The target is an antitoxin Xre/MbcA/ParS-like toxin-binding domain-containing protein from Tistrella.

Target sequence: MEPTAHVRIRHSGRILARAAEVFGSREGAERWLQTPSPALDRHRPIDLLRTRRGRTLVETLLARLDYGVYV

Starting nanobody, numbered sequentially along the chain: QVQLQESGGGLVQPGGSLRLSCAASGFAIDVSLMGWFRQAPGKEREFVAASVQPRDRTNYADSVKGRFTISTDNAKNTVYLQMNSLNSGDTAVYYCAAGEALAFGSTSPKNFEYWGQGTQVTVSS

Predicted starting complex, target first:
């Protein structure tokens, strides 16, 4: 059963699609969205998608992952 | 509880091959930096190989490039190290390690938070 049917907003669906491109699968992207990240102060990316600032933080993290280690 | 368990080590003749396995539990390997290190007696732990799922990136120590291949099976949550053309310089305890995906490109043990117990590889003359 796919949790995407319960995505709260359209922006969350766009972020899931972007993550799936980066990780190479929807399953990997969904796991990543649910995995606490030290880069997000140990928040799960999925828990930050309700606000514009949270979405920006998650999108920035995805860009960093997409380009590799980037300081 | 995060655990990494290596297997597949053993005694092999020069020129031979081995495949090491590292079964992970308590986290998903496809959202992590996965790596292999090795340590010979009296030497510091050295980087061997690493893999991360974003854009399927891999990195290898120069001493193993072309001979070793890191790979993953996400369904089994397992990372592998295929070691070909082994020589006496490859004799060591091999460790599986895991860290943050953002640390990809680092060869420092400090950037790997979780470690297995190690598996011995011995290349006999």

All structures and binding changes described here are computer predictions, not laboratory measurements.

The binder's Q53, in CDR2, rests against F23 on a target helix. What happens when Q53F puts an aromatic ring there?

Prediction: The change is predicted to diminish binding sharply, and no reliable complex emerges. Two phenylalanines can pair well, but a rigid ring may not fit where the flexible, polar glutamine does. The starting sequence remains the working design.

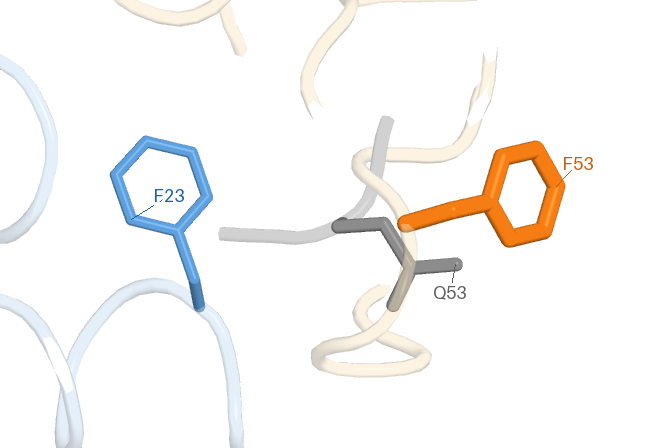
Q53F beside the target's F23, with the old side chain in gray, the new one in orange and target residues in blue. These views use one predicted model apiece and draw its polar contacts as dashes; the discussion ignores those that don't recur across predictions.

In CDR1, the binder's V31 touches the target's R31, W32 and T35, while E100 in CDR3 lies against the target's P38. How do V31P and E100T fare together?

Prediction: The pair is expected to make a much weaker binder, with no dependable placement on the target. Proline constrains the backbone and threonine removes a negative charge, but this step cannot separate their effects.

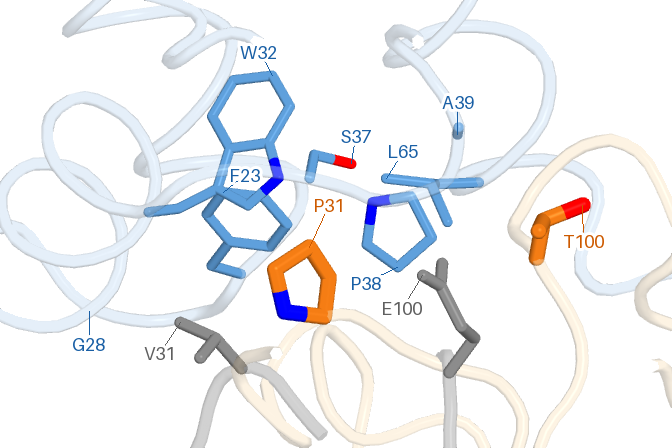
V31P and E100T with target residues including W32 and P38.

The binder's R55, in CDR2, forms a salt bridge with the target's D66 and hydrogen bonds to the backbone of E21 and V22. What does R55W do?

Prediction: A large drop in affinity is expected, and the binding position becomes uncertain. Tryptophan is bulky and uncharged, so losing the charge pairing with D66 is a likely cause.

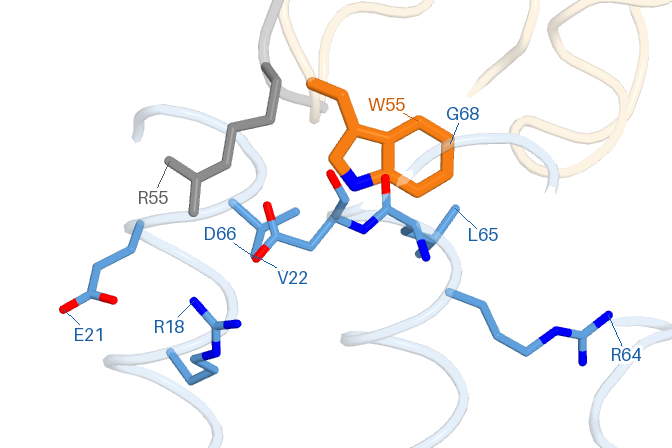
R55W laid onto the working design's pose, near the target's E21, V22 and D66.

Next door, the binder's P54 nestles against the target's V22, F23 and L65, a hydrophobic patch on its helices. What is the effect of P54V?

Prediction: This change is predicted to diminish binding greatly, leaving no trustworthy complex. Valine is also nonpolar, which suggests that proline contributes something more, perhaps by holding CDR2 in shape.

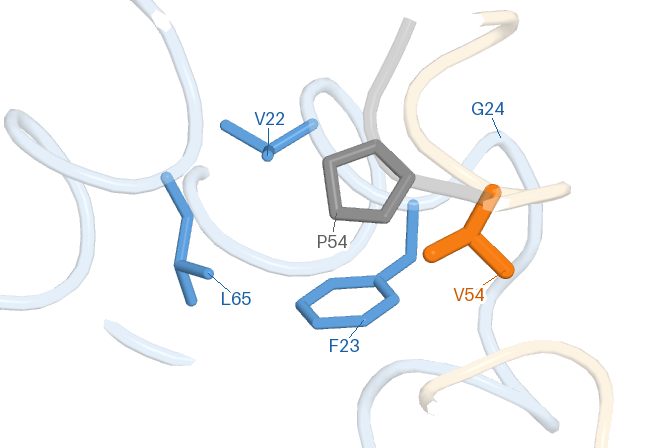
P54V laid onto the working design's pose, with the target's V22, F23, G24 and L65.

Q53L and E100V make two binder positions hydrophobic, the first touching the target's F23 and the second its P38. How does that play out?

Prediction: Affinity is expected to fall steeply, and the nanobody finds no clear seat. Nonpolar neighbors evidently do not guarantee that a nonpolar replacement will suit, though either change could be responsible.

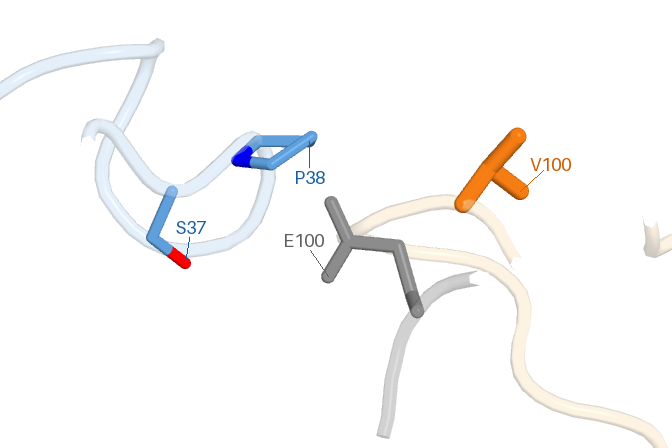
E100V laid onto the working design's pose, beside the target's S37 and P38.

In CDR3, the binder's L102 sits against the target's L61, R64 and L65, while G105 makes no lasting contact. What follows from L102S with G105F?

Prediction: The result is expected to be a far weaker binder, without a well-defined complex. Serine gives up much of leucine's hydrophobic surface, and replacing glycine may restrict how the loop bends. Either could account for the loss.

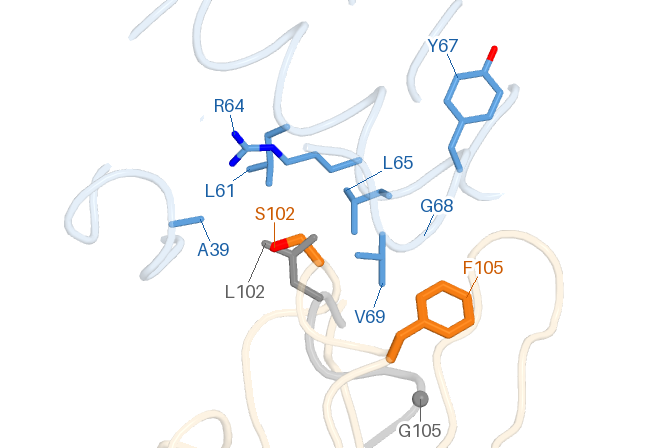
L102S and G105F with target residues including L61, R64 and L65.

What about V31P alone, replacing the binder valine that meets the target's R31, W32 and T35?

Prediction: It is predicted to diminish binding severely, again with no reliable placement. Proline may distort CDR1 or fill the space beside W32 poorly. This change could explain the earlier result with E100T, so threonine's own effect stays unknown.

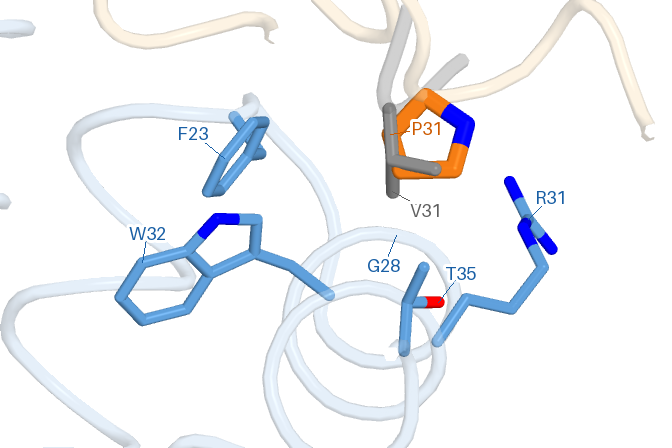
V31P near the target's F23, G28, R31, W32 and T35.

The binder's R55 holds the salt bridge to the target's D66, and F104 in CDR3 only grazes the target's V69. What if both become tyrosine, as R55Y and F104Y?

Prediction: Together they are expected to reduce affinity heavily, and no convincing complex forms. Tyrosine, like tryptophan, cannot supply the positive charge at 55, although the added hydroxyl at 104 might also matter.

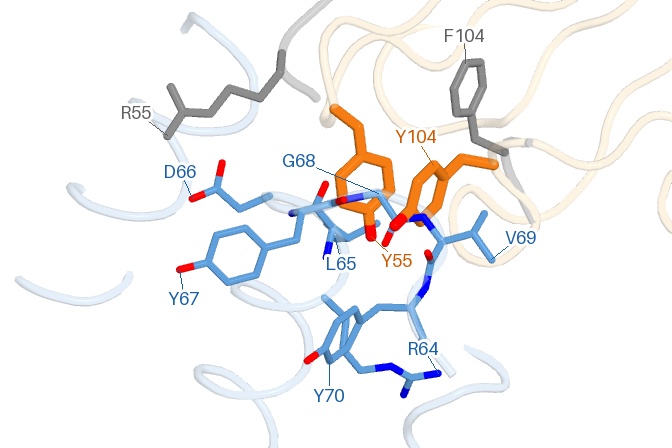
R55Y and F104Y laid onto the working design's pose, with the target's R64 through Y70.

The binder's A101, in CDR3, just brushes the target's L65. What does the longer side chain of A101M do?

Prediction: This change is predicted to boost binding greatly, and it enters the working design. M101 reaches both F23 and L65 on the target. Flexible and nonpolar, it probably fills space that alanine leaves open on this hydrophobic patch.

The binder's CDR2 contacts shift too. R57 gains a hydrogen bond and close contact with the target's Y70, and R55 settles against D66. Meanwhile, P54 loses touch with V22, and R55 gives up its hydrogen bond to the E21 backbone.

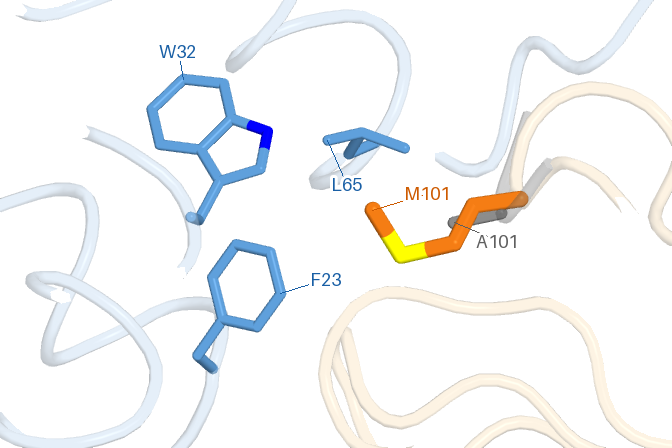
A101M with the target's F23, W32 and L65.

The binder's R55 now lies against the target's V22 and D66, retaining its backbone hydrogen bond to V22 and its salt bridge to D66. How does the smaller, polar R55N compare?

Prediction: It is expected to be a much weaker binder. N55 keeps the backbone bond to V22 and hydrogen bonds to both the side chain and backbone of D66. The binder's P54 regains V22, while its V31 loses the target's R31. Neutral hydrogen bonds appear to be a poor substitute for arginine's charge and reach.

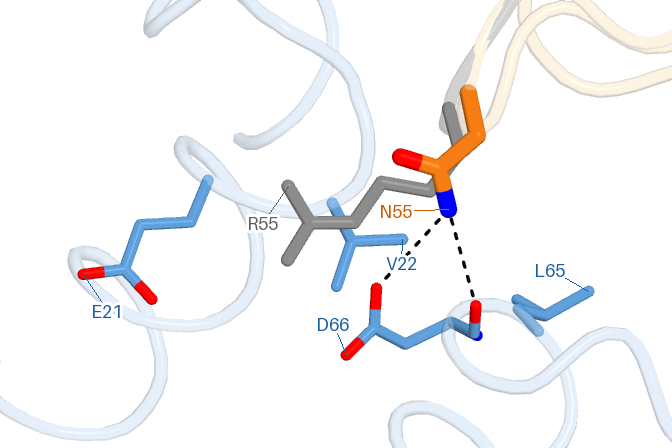
R55N with the target's E21, V22, L65 and D66.

In the working design, the binder's E100 touches the target's P38. L102 contacts the target's L61, R64 and Y70, with a backbone hydrogen bond to V71. What comes of two lysines, E100K and L102K?

Prediction: The pair is expected to reduce affinity substantially. The nanobody docks differently, with K100 against the target's G68 and K102 touching D66 and hydrogen bonding to its backbone. Reversing one charge and adding another at a hydrophobic contact may disfavor the earlier arrangement, though neither lysine is tested alone.

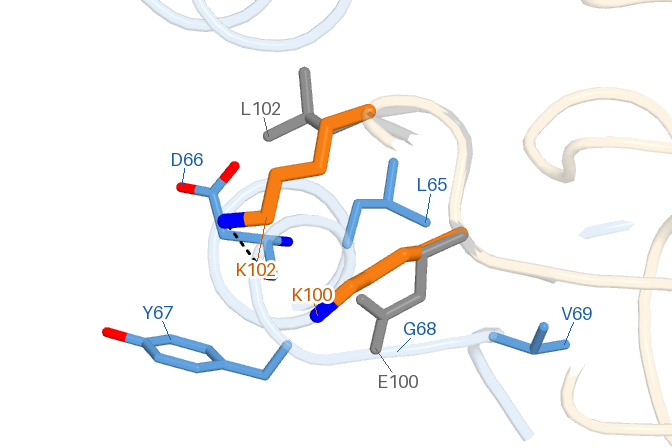
L102K and E100K, with the old binder laid onto the new pose, beside the target's L65 through V69.

Alongside the binder's R55 and its salt bridge to the target's D66, R57 hydrogen bonds to the backbone of L65 and D66 and to Y70, which it also leans on. What happens with R55N and R57P?

Prediction: Binding is predicted to diminish drastically, and the complex is no longer well defined. Proline cannot donate arginine's hydrogen bonds, but R55N carries a large predicted cost by itself, so the share due to R57P is unclear.

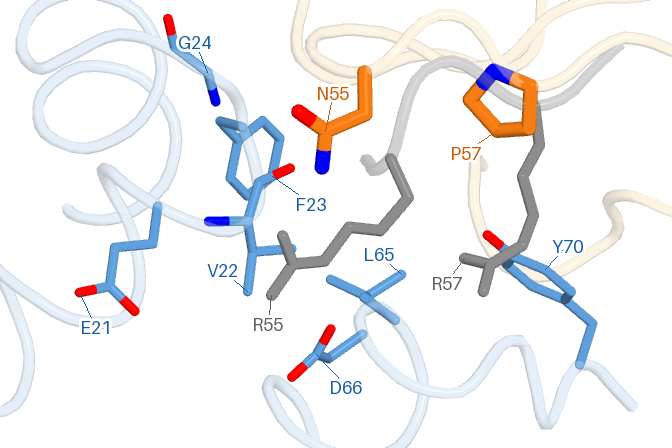
R57P and R55N laid onto the working design's pose, with target residues including L65, D66 and Y70.

E100D keeps the binder's negative charge beside the target's P38 but shortens the side chain by one carbon. Does that matter?

Prediction: The change is expected to enhance affinity and joins the working design. D100 still touches P38, so the contacts do not explain the gain. A shorter acidic side chain may simply sit more comfortably against this target loop.

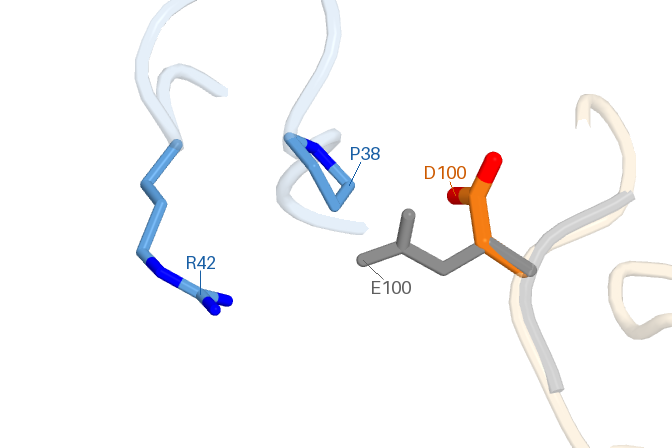
E100D with the target's P38 and R42.

The binder's P54 now touches the target's F23 and L65, and F104 rests on the target's Y70. How do P54G and F104W fare?

Prediction: This variant is expected to be a far weaker binder, with no dependable docking position. Glycine removes proline's rigidity and nonpolar surface, which fits the P54V result if loop shape matters. The larger ring at 104 could also contribute.

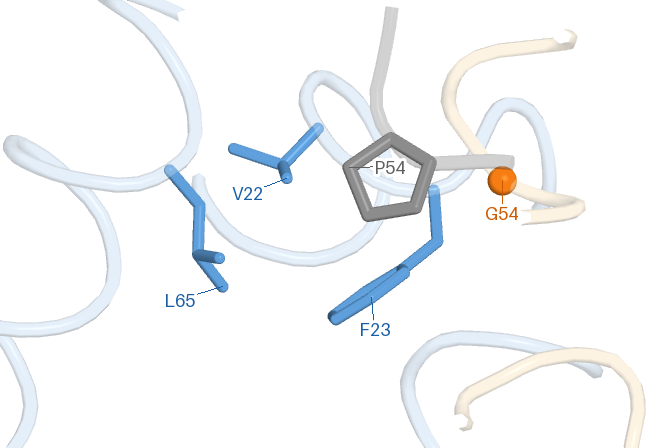
P54G beside the target's V22, F23 and L65.

In CDR1, the binder's A28 touches the target's R31, while S32 has no consistent partner. What do the larger side chains of A28Y and S32R bring?

Prediction: The pair is predicted to boost binding, and both changes are carried forward. Y28 lies against the target's R31, and the binder's R32 lightly brushes T35. The binder's D30 trades close packing with R31 for contact with the target's G28, while keeping its salt bridge to R31. Tyrosine's ring offers arginine a broad surface, a plausible benefit, but neither change can be credited separately.

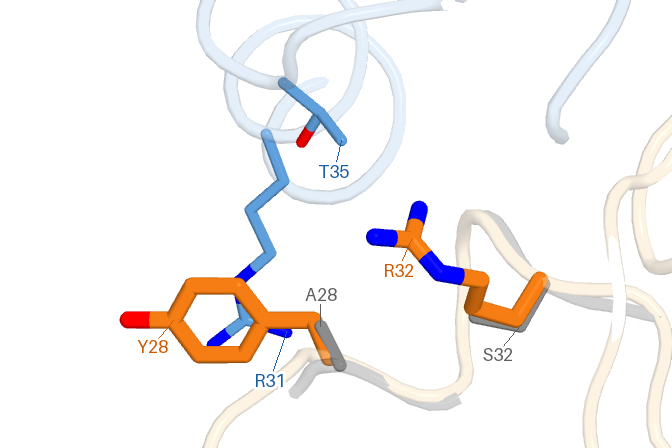
A28Y and S32R with the target's R31 and T35.

The binder's R55 still spans the target's V22 and D66, with a backbone hydrogen bond to one and a salt bridge to the other. What does the nonpolar R55L do?

Prediction: A steep loss of affinity is expected, so the working design keeps arginine. L55 touches V22 but loses the backbone bond and the hold on D66. Elsewhere, the binder's L102 gains the target's L65, while P54 loses it and D30 loses G28. As with the other replacements here, the missing positive charge is the likeliest reason.

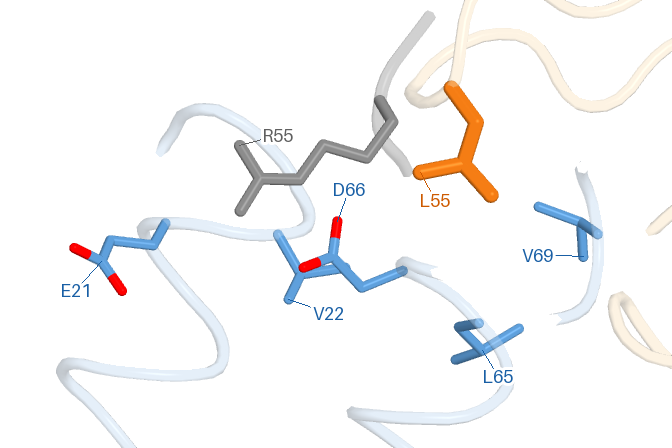
R55L with the target's E21, V22, L65, D66 and V69.

The best design overall carries A28Y, S32R, E100D and A101M. Its interface is modelled with confidence, and it is expected to be a much stronger binder than the starting nanobody.

Final sequence: QVQLQESGGGLVQPGGSLRLSCAASGFYIDVRLMGWFRQAPGKEREFVAASVQPRDRTNYADSVKGRFTISTDNAKNTVYLQMNSLNSGDTAVYYCAAGDMLAFGSTSPKNFEYWGQGTQVTVSS

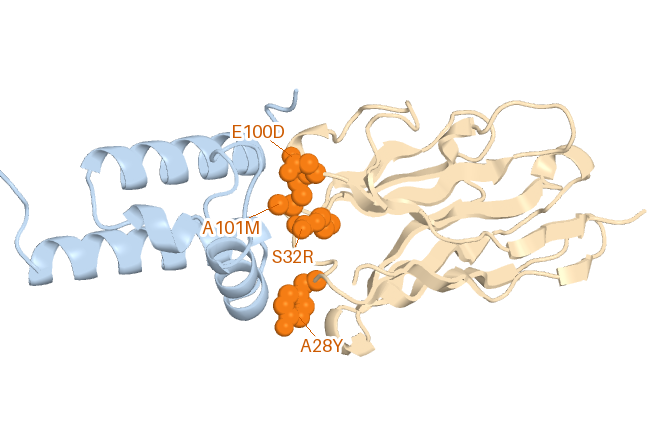
The whole final complex, with the target in pale blue, the binder in pale orange and side chains that differ from the start as orange spheres.

Against this target, the predictions favor nonpolar contact with F23 and L65, supplied by a flexible methionine at binder position 101 and a proline at 54. Beside that patch, they favor arginine at 55 to pair with the target's D66. R57 adds hydrogen bonds to the nearby target backbone and Y70, while L102 covers L61 and R64 and F104 meets Y70, although these binder positions are only ever changed in combination.

In CDR1, the favored arrangement has V31 against the target's R31, W32 and T35, D30 pairing with the target's R31, and Y28 and R32 taken together. At binder position 100, aspartate is preferred to glutamate beside the target's P38.

The predictions argue against uncharged replacements for the binder's R55, proline at 31, valine at 54 and phenylalanine at 53. They also disfavor the combinations that put serine or lysine at 102, remove the acid at 100, or alter F104, though the individual costs of those changes remain unresolved.